# Designing a minibinder against an LprI domain

The helical site on this target mixes charged, polar and hydrophobic side chains, so a binder must cover greasy surface without stranding the charges beside it. The target is a lysozyme inhibitor LprI N-terminal domain-containing protein from the Rhizobium/Agrobacterium group. All structures and binding outcomes here are computed predictions, with no measurements behind them.

Target sequence: MTSKLAAILLSGTLATTLLAPNLATPAAAASFDCERTDLAPDEKVICDTRVLNDADVKMVTTFDILTSLLAMGNRDKLREEQSAWLKKRQACGGDAACLTGAYEERMKQLNEAYEGLSRPL

Starting binder, 91 residues: MSILERFFKRARNRRARRLRSLIKKILKFIKEGGDDDDEAAVEAVREFLREMFGDDAEEFLEFLKNNKESALFYLLEIMLSVDNSMDDDDD

Modelled complex:
């Protein structure tokens, strides 16, 4: 009945782990592909640092839920803000403290978008 | 205690990484109409909910089907409350 959907998702992750020697789960859980050979300095640190990888997972999951709740115009604005924030994150380079601050700032921005939501009448 | 209060309490004590897989499946389920037309998607959500919430899983799945926007608000609040400083083995 379940058509093996869970197995497909797990095998994708497992194949990555089995093929790559003992990298800290450079997982599909991040908002970007940690298996790319052209990772920027910020991306390398995020992939290799569990705390930053977890922050990226929280951030992108929160962002995904918000885009599902927002109307078209506000959704486009949130996506533009995400792009602008990504450029700021990239400017951190491999500086882990800078990256940590960037994720803290983005989570504050996402929380503000949440607080701006209204329930339907 | 309502089903939403029980779900929020249990989900708040989970790490974001474990929640992301469930939330991605829930988002796909909700975006595709959230009805029974896609039995594979419904079963995938049910399996993850059972893993996280045991006996409450069926009740929450029924809530998702009937209260999609409210469910999204609760998922968002869960993600905003997640503390990534906790260990993976806090079960």
């Amino acid at each position: 009945m379940t058509s093996k959907l869970a197995a497909i998702l797990l095998s994708g992750t497992l194949a990555t782990t089995l093929l790559a020697p003992n990298l800290a789960t450079p997982a599909a859980a991040a908002s970007f592909d940690c298996e790319r050979t052209d990772l920027a300095p910020d991306e390398k640190v995020i992939c290799d640092t569990r705390v930053l990888n977890d922050a990226d997972v929280k951030m992108v999951t929160t962002f995904d839920i918000l885009t599902s709740l927002l109307a078209m115009g506000n959704r486009d604005k949130l996506r533009e803000e995400q792009s602008a924030w990504l450029k700021k994150r990239q400017a951190c380079g491999g500086d882990a403290a800078c990256l940590t601050g960037a994720y803290e700032e983005r989570m504050k921005q996402l929380n503000e978008a949440y607080e701006g939501l209204s329930r339907p009448l | 205690m309502s089903i939403l209060e029980r779900f929020f309490k249990r989900a708040r004590n989970r790490r974001a990484r474990r929640l992301r897989s469930l939330i991605k499946k829930i988002l796909k389920f909700i975006k595709e109409g959230g009805d029974d037309d896609d039995e594979a998607a419904v079963e995938a959500v049910r399996e993850f909910l059972r893993e996280m919430f045991g006996d409450d899983a069926e009740e929450f799945l029924e809530f998702l089907k009937n209260n999609k926007e409210s469910a999204l608000f609760y998922l968002l609040e869960i993600m905003l409350s997640v503390d990534n400083s906790m260990d993976d083995d806090d079960d």

The binder meets the target mainly through its helices 2 and 5. Each round mutates the best design so far, and mutations are dropped unless noted as carried forward.

## Round 1: R20V

Binder Arg20, in helix 2, touches target Val57, hydrogen-bonds to Thr61 and forms a salt bridge with Asp64. With R20V, the binder is a predicted hit comparable to the starting design. The pose shifts and valine keeps only the Val57 contact, suggesting that the polar links add little overall.

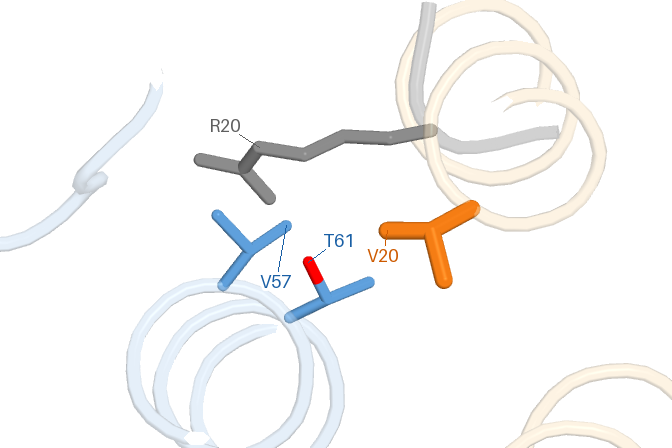
R20V near target Val57 and Thr61, with the old side chain gray, the new one orange and target residues blue. Each close-up shows one of several predicted models, with close polar atoms joined by dashes; the text goes by what most predictions agree on, which may be fewer bonds.

## Round 2: S21R and K28L

Binder Ser21 and Lys28, in helix 2, have no steady target contact. The pair appears favorable to predicted binding and is carried forward. Neither new side chain makes steady contact either, so the gain has no direct explanation. Nearby, binder Arg17 now packs against target Asp54, and binder Arg20 leaves target Val57.

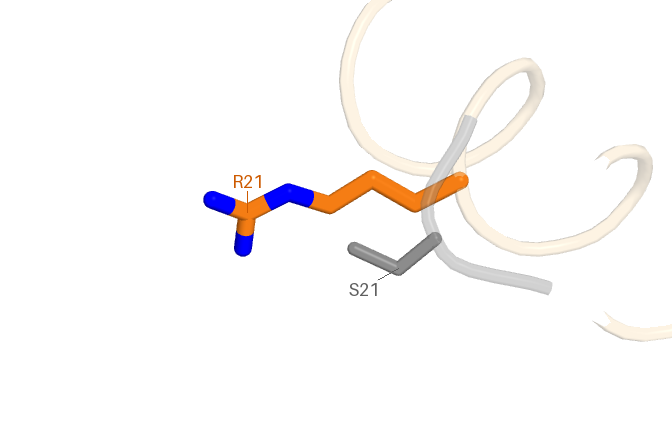
S21R, with no target residue close enough to draw.

## Round 3: L80Y and D83Q

Binder Leu80, in helix 5, rests against target Asn111 and Tyr114, while Asp83, in the following loop, grazes target Lys58. The variant is predicted to be a far worse binder than the best design so far. No reliable pose emerges. Tyrosine may be too bulky, or the lost negative charge may matter.

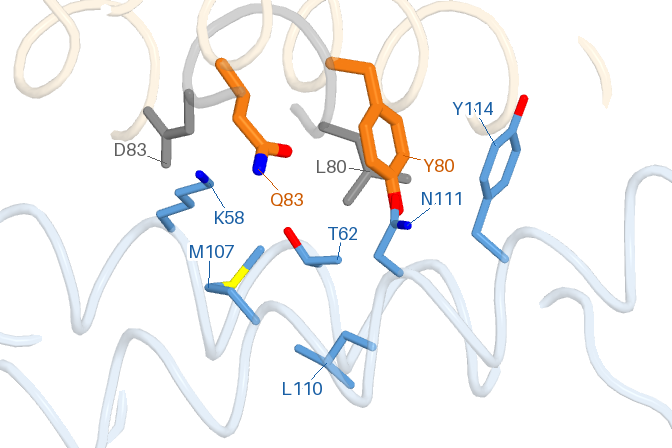
L80Y and D83Q overlaid on the earlier pose, near target Lys58, Thr62, Asn111 and Tyr114.

## Round 4: L27F and M79W

Binder Leu27 (helix 2) contacts target Asp64 and Ile65, and Met79 (helix 5) lies against target Lys58 and Thr61. Predicted binding deteriorates. Phenylalanine keeps leucine's partners, while tryptophan adds target Val57 and hydrogen bonds to Thr62 and the Lys58 backbone. However, the pose shifts and binder Glu77 loses its hydrogen bond to target Tyr114, so the added bulk may displace useful contacts.

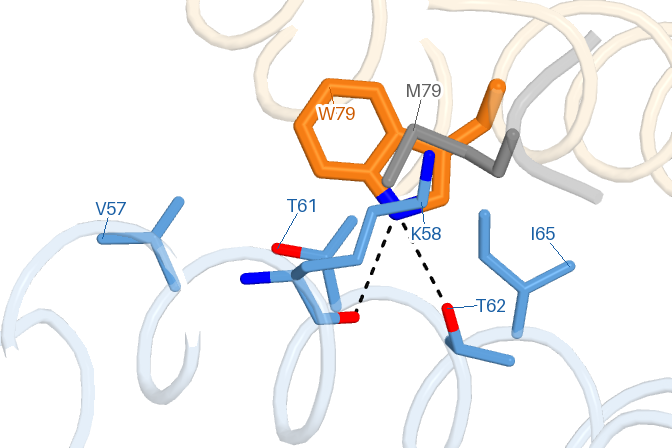
M79W beside target Val57, Lys58, Thr61 and Thr62.

## Round 5: K24M and K31H

In binder helix 2, Lys24 brushes target Thr61, and Lys31 brushes target Asp64 and Ser68. The mutated binder is a weaker predicted hit. Histidine gains a hydrogen bond to Ser68, while methionine only skims Asp64. Removing positive charge near that aspartate may outweigh the new bond.

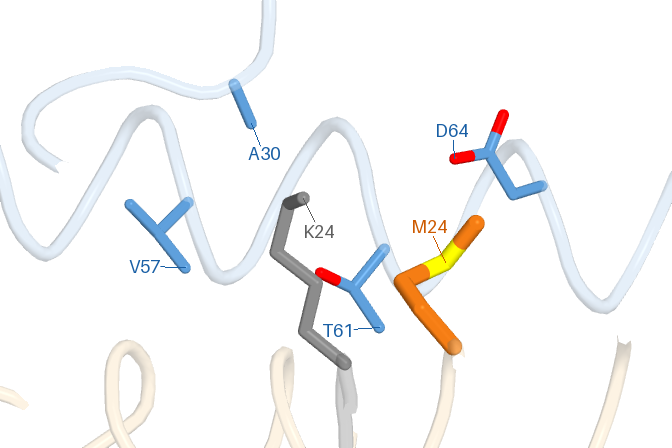
K24M near target Val57, Thr61 and Asp64.

## Round 6: D83W and N84Y

Binder Asp83 and Asn84, where the loop enters helix 6, lightly touch target Lys58. The pair seems highly unfavorable to predicted binding. The complex cannot be placed with confidence. The rings may crowd this turn, or the aspartate may be missed.

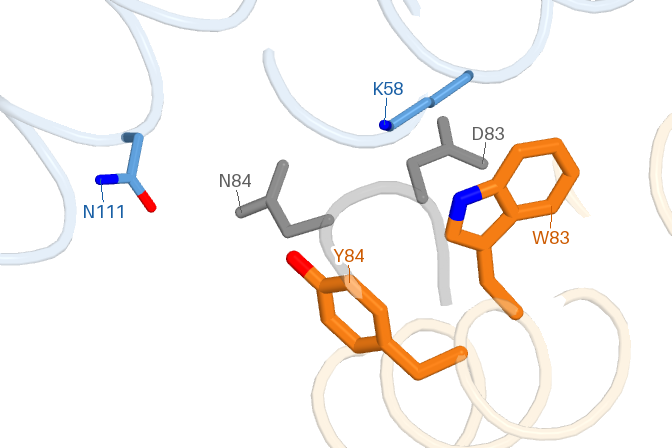
D83W and N84Y overlaid on the earlier pose, near target Lys58 and Asn111.

## Round 7: R17M and L80I

Binder Arg17 lies against target Asp54, close to the like-charged Arg50, and binder Leu80 contacts target Asn111 and Tyr114. This variant is a much worse binder in the prediction. Methionine hardly reaches Asp54, while isoleucine keeps leucine's partners. Either the lost attraction to Asp54 or isoleucine's branching next to the helix backbone could be responsible.

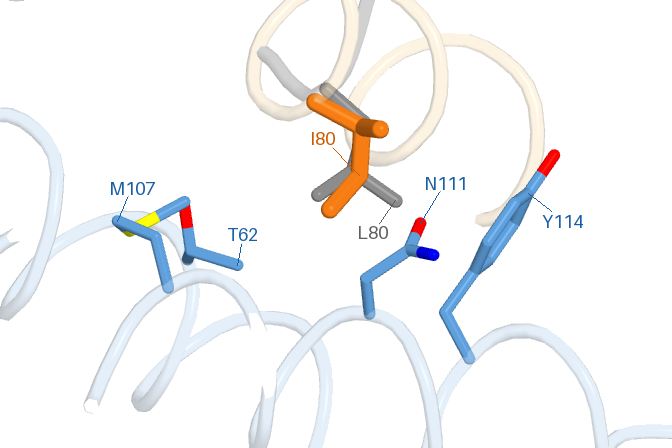
L80I among target Thr62, Met107, Asn111 and Tyr114.

## Round 8: M79V

Binder Met79 spans target Lys58 and Thr61. With M79V, modelled binding declines. Valine retains Thr61 but no longer reaches Lys58, suggesting that methionine's length helps cover the hydrocarbon part of that lysine.

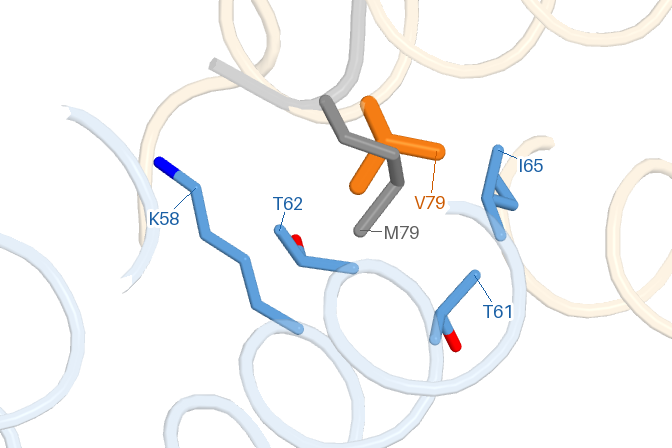
M79V near target Lys58, Thr61, Thr62 and Ile65.

## Round 9: K24R and M79V

Binder Lys24 only grazes target Thr61, while binder Met79 packs against it and Lys58. The double mutant is a predicted hit on par with the best design so far. Valine again misses Lys58, but arginine touches target Ala30, hydrogen-bonds to Thr61 and forms a salt bridge with Asp64. Since M79V alone fares worse, K24R appears to compensate.

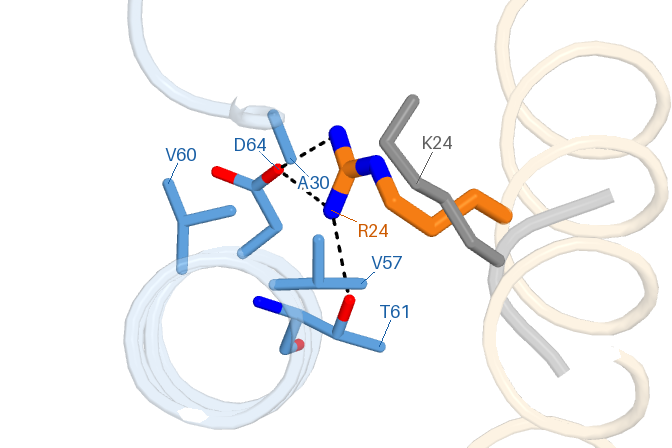
K24R near target Ala30, Thr61 and Asp64.

## Round 10: R20Y and L76V

Binder Arg20 now lies against target Lys58, and Leu76, in helix 5, sits among target Ile65, Leu66 and Tyr114. Together, the mutations seem inconsequential for predicted binding. Both replacements keep the same partners, so a smaller hydrophobic residue may suffice at 76, though opposing effects could also cancel.

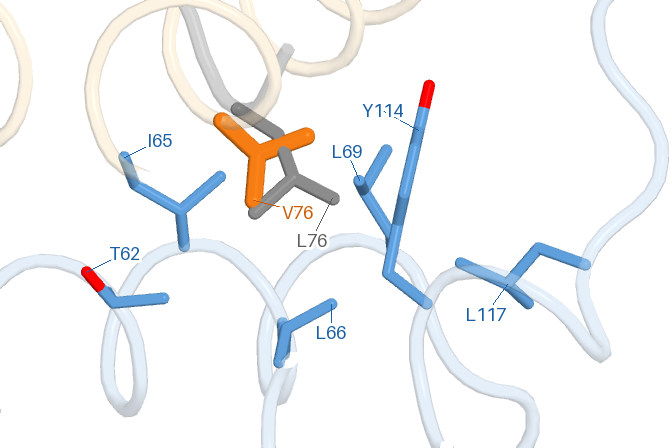
L76V among target Ile65, Leu66, Leu69 and Tyr114.

## Round 11: R20E and L80S

Binder Arg20 contacts target Lys58, and binder Leu80 covers target Asn111 and Tyr114. The variant is expected to bind far worse. No dependable pose is found. Serine would leave hydrophobic surface uncovered, and glutamate might repel nearby target aspartates, but the effects cannot be separated.

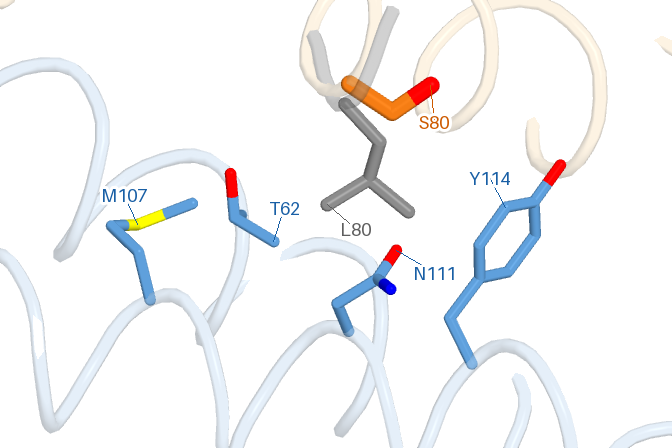
L80S near target Thr62, Met107, Asn111 and Tyr114.

## Round 12: L72K and L75A

In binder helix 5, Leu72 packs against target Ile65 and Leu69, while Leu75 skims Ile65. Predicted binding drops sharply. Lysine hydrogen-bonds to target Ser68 and keeps Leu69 but leaves Ile65, which alanine scarcely touches. A charge probably suits this greasy patch poorly, and alanine may also loosen the binder's own packing.

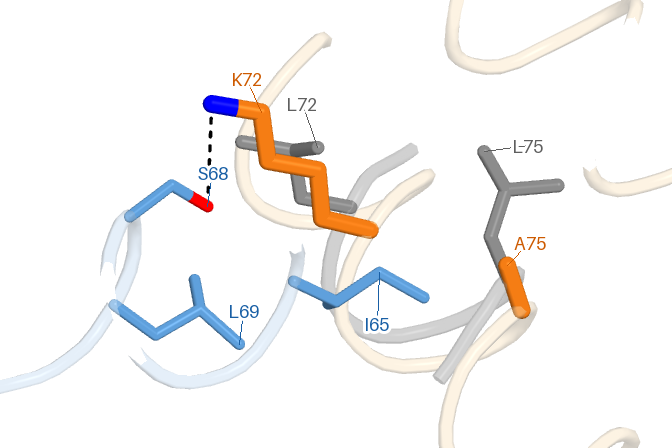
L72K and L75A beside target Ile65, Ser68 and Leu69.

## Round 13: R15Y

Binder Arg15, in a loop, sits near the like-charged target Arg50. The R15Y binder is a weaker predicted hit. Tyrosine makes no steady target contact, and removing an apparent repulsion should help, so the contacts do not explain the loss.

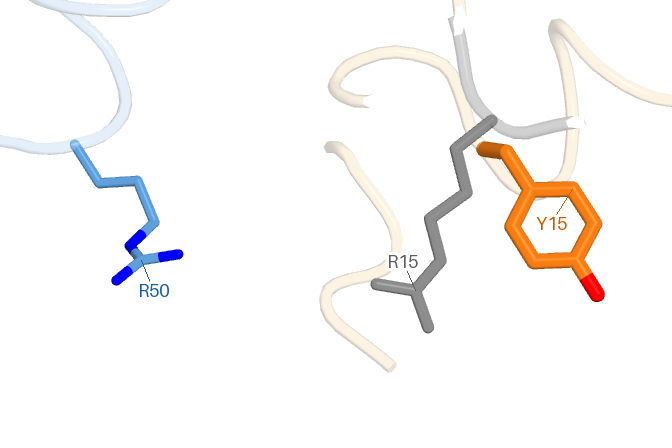
R15Y near target Arg50.

## Round 14: E69L and D83P

Binder Glu69, in helix 5, grazes target Leu69, and binder Asp83 grazes target Lys58. The pair appears strongly unfavorable to computed binding. Both contacts stay marginal, while binder Arg17 loses target Asp54. Proline may distort the loop, and once again a negative charge near Lys58 is gone.

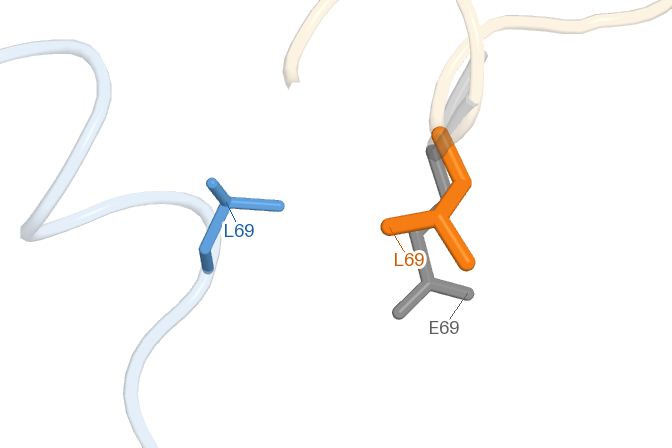
Binder E69L beside target Leu69.

## Round 15: R15Y and F73S

Binder Arg15 neighbors target Arg50, and Phe73, in helix 5, covers target Leu69 and Leu117. The variant is predicted to be a worse binder. Tyrosine again finds no steady partner, and serine retains only a faint touch on Leu69. Because R15Y alone is also worse, the cost of F73S is unclear.

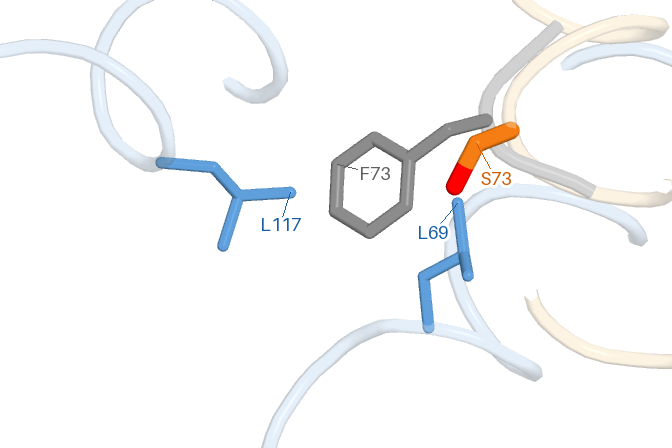
F73S near target Leu69 and Leu117.

## Round 16: L76F and D83S

Binder Leu76 contacts target Ile65, Leu66 and Tyr114, while binder Asp83 brushes target Lys58. Modelled binding weakens. Phenylalanine adds target Thr62 and serine hydrogen-bonds to Lys58, but binder Leu80 loses Tyr114. The ring may crowd its neighbor, or serine may not make up for aspartate's charge.

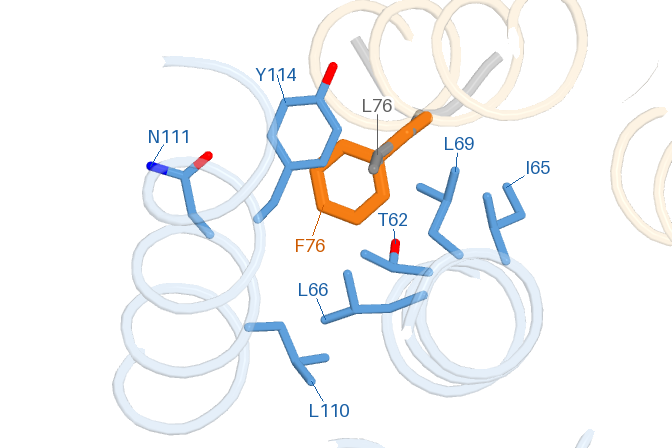
L76F among target Thr62, Ile65, Leu66 and Tyr114.

## Round 17: R20V

Binder Arg20 rests against target Lys58. With R20V, the binder is a stronger predicted hit than the best design so far, and the mutation is carried forward. The pose shifts, and valine packs against target Val57 as well as Lys58. Unlike in round 1, arginine has no salt bridge to give up and lies beside a like charge, which may explain the different outcome.

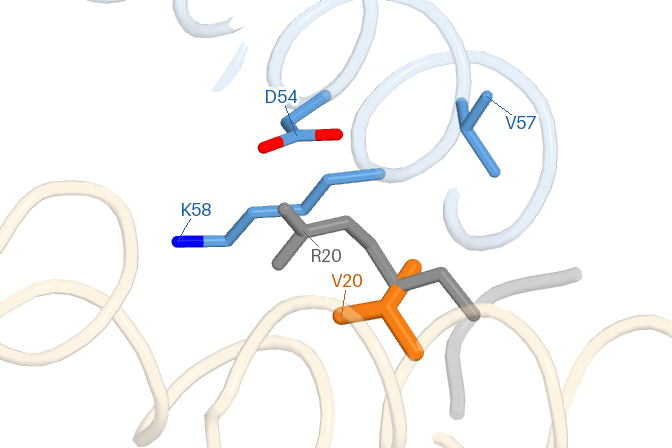
R20V near target Asp54, Val57 and Lys58.

## Round 18: E77K and N84L

Binder Glu77, in helix 5, packs against and hydrogen-bonds to target Tyr114 and forms a salt bridge with Arg119. Binder Asn84 has no steady contact. The pair seems favorable to predicted binding and is carried forward. In a shifted pose, lysine keeps only the Tyr114 packing, leucine settles against target Asp54 and Lys58, and binder Leu80 gains target Thr62. Added packing may outweigh the lost polar links, though neither mutation is tried alone.

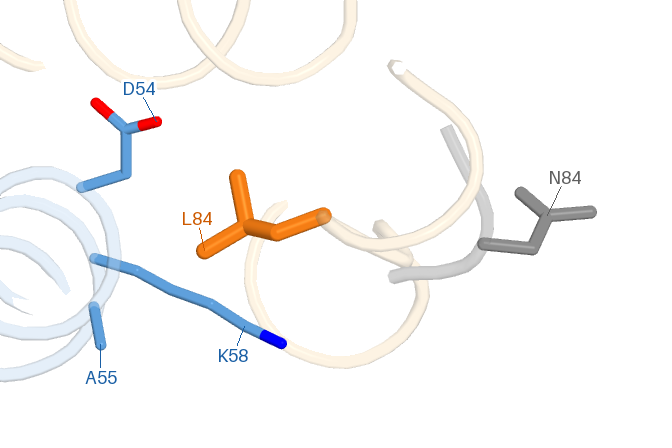
N84L near target Asp54, Ala55 and Lys58.

## The final design

The best design overall carries R20V, S21R, K28L, E77K and N84L. It is predicted to bind far better than the start, and its interface is modelled with confidence. Binder Arg21 now touches target Val57, hydrogen-bonds to Asn53 and forms a salt bridge with Asp54.

Final sequence: MSILERFFKRARNRRARRLVRLIKKILLFIKEGGDDDDEAAVEAVREFLREMFGDDAEEFLEFLKNNKESALFYLLKIMLSVDLSMDDDDD

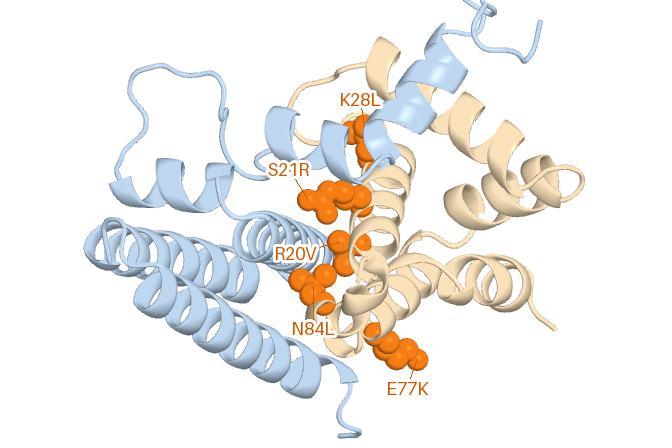
The final complex, with the target pale blue, the binder pale orange and mutated side chains as orange spheres.

## What this target wants

The predictions favor a hydrophobic face on binder helix 5. Leu72, Phe73, Leu76 and Leu80, joined by Leu27 from helix 2, cover target Ile65, Leu66, Leu69, Tyr114 and Leu117. Around target Lys58, they favor nonpolar side chains: a long, flexible Met79, a small Val20 and probably Leu84. Arginines at binder positions 17 and 21 complement target Asp54, and one at 24 can reach target Asp64.

The predictions argue against replacing binder Leu80 or Asp83, since every such variant fares worse, although each also carries another mutation. They likewise disfavor tyrosine at 15 and valine alone at 79 and, less certainly, a charge at 72 or bulky rings at 76 and 79. Extra contacts alone do not ensure better predicted binding, especially when established ones are lost.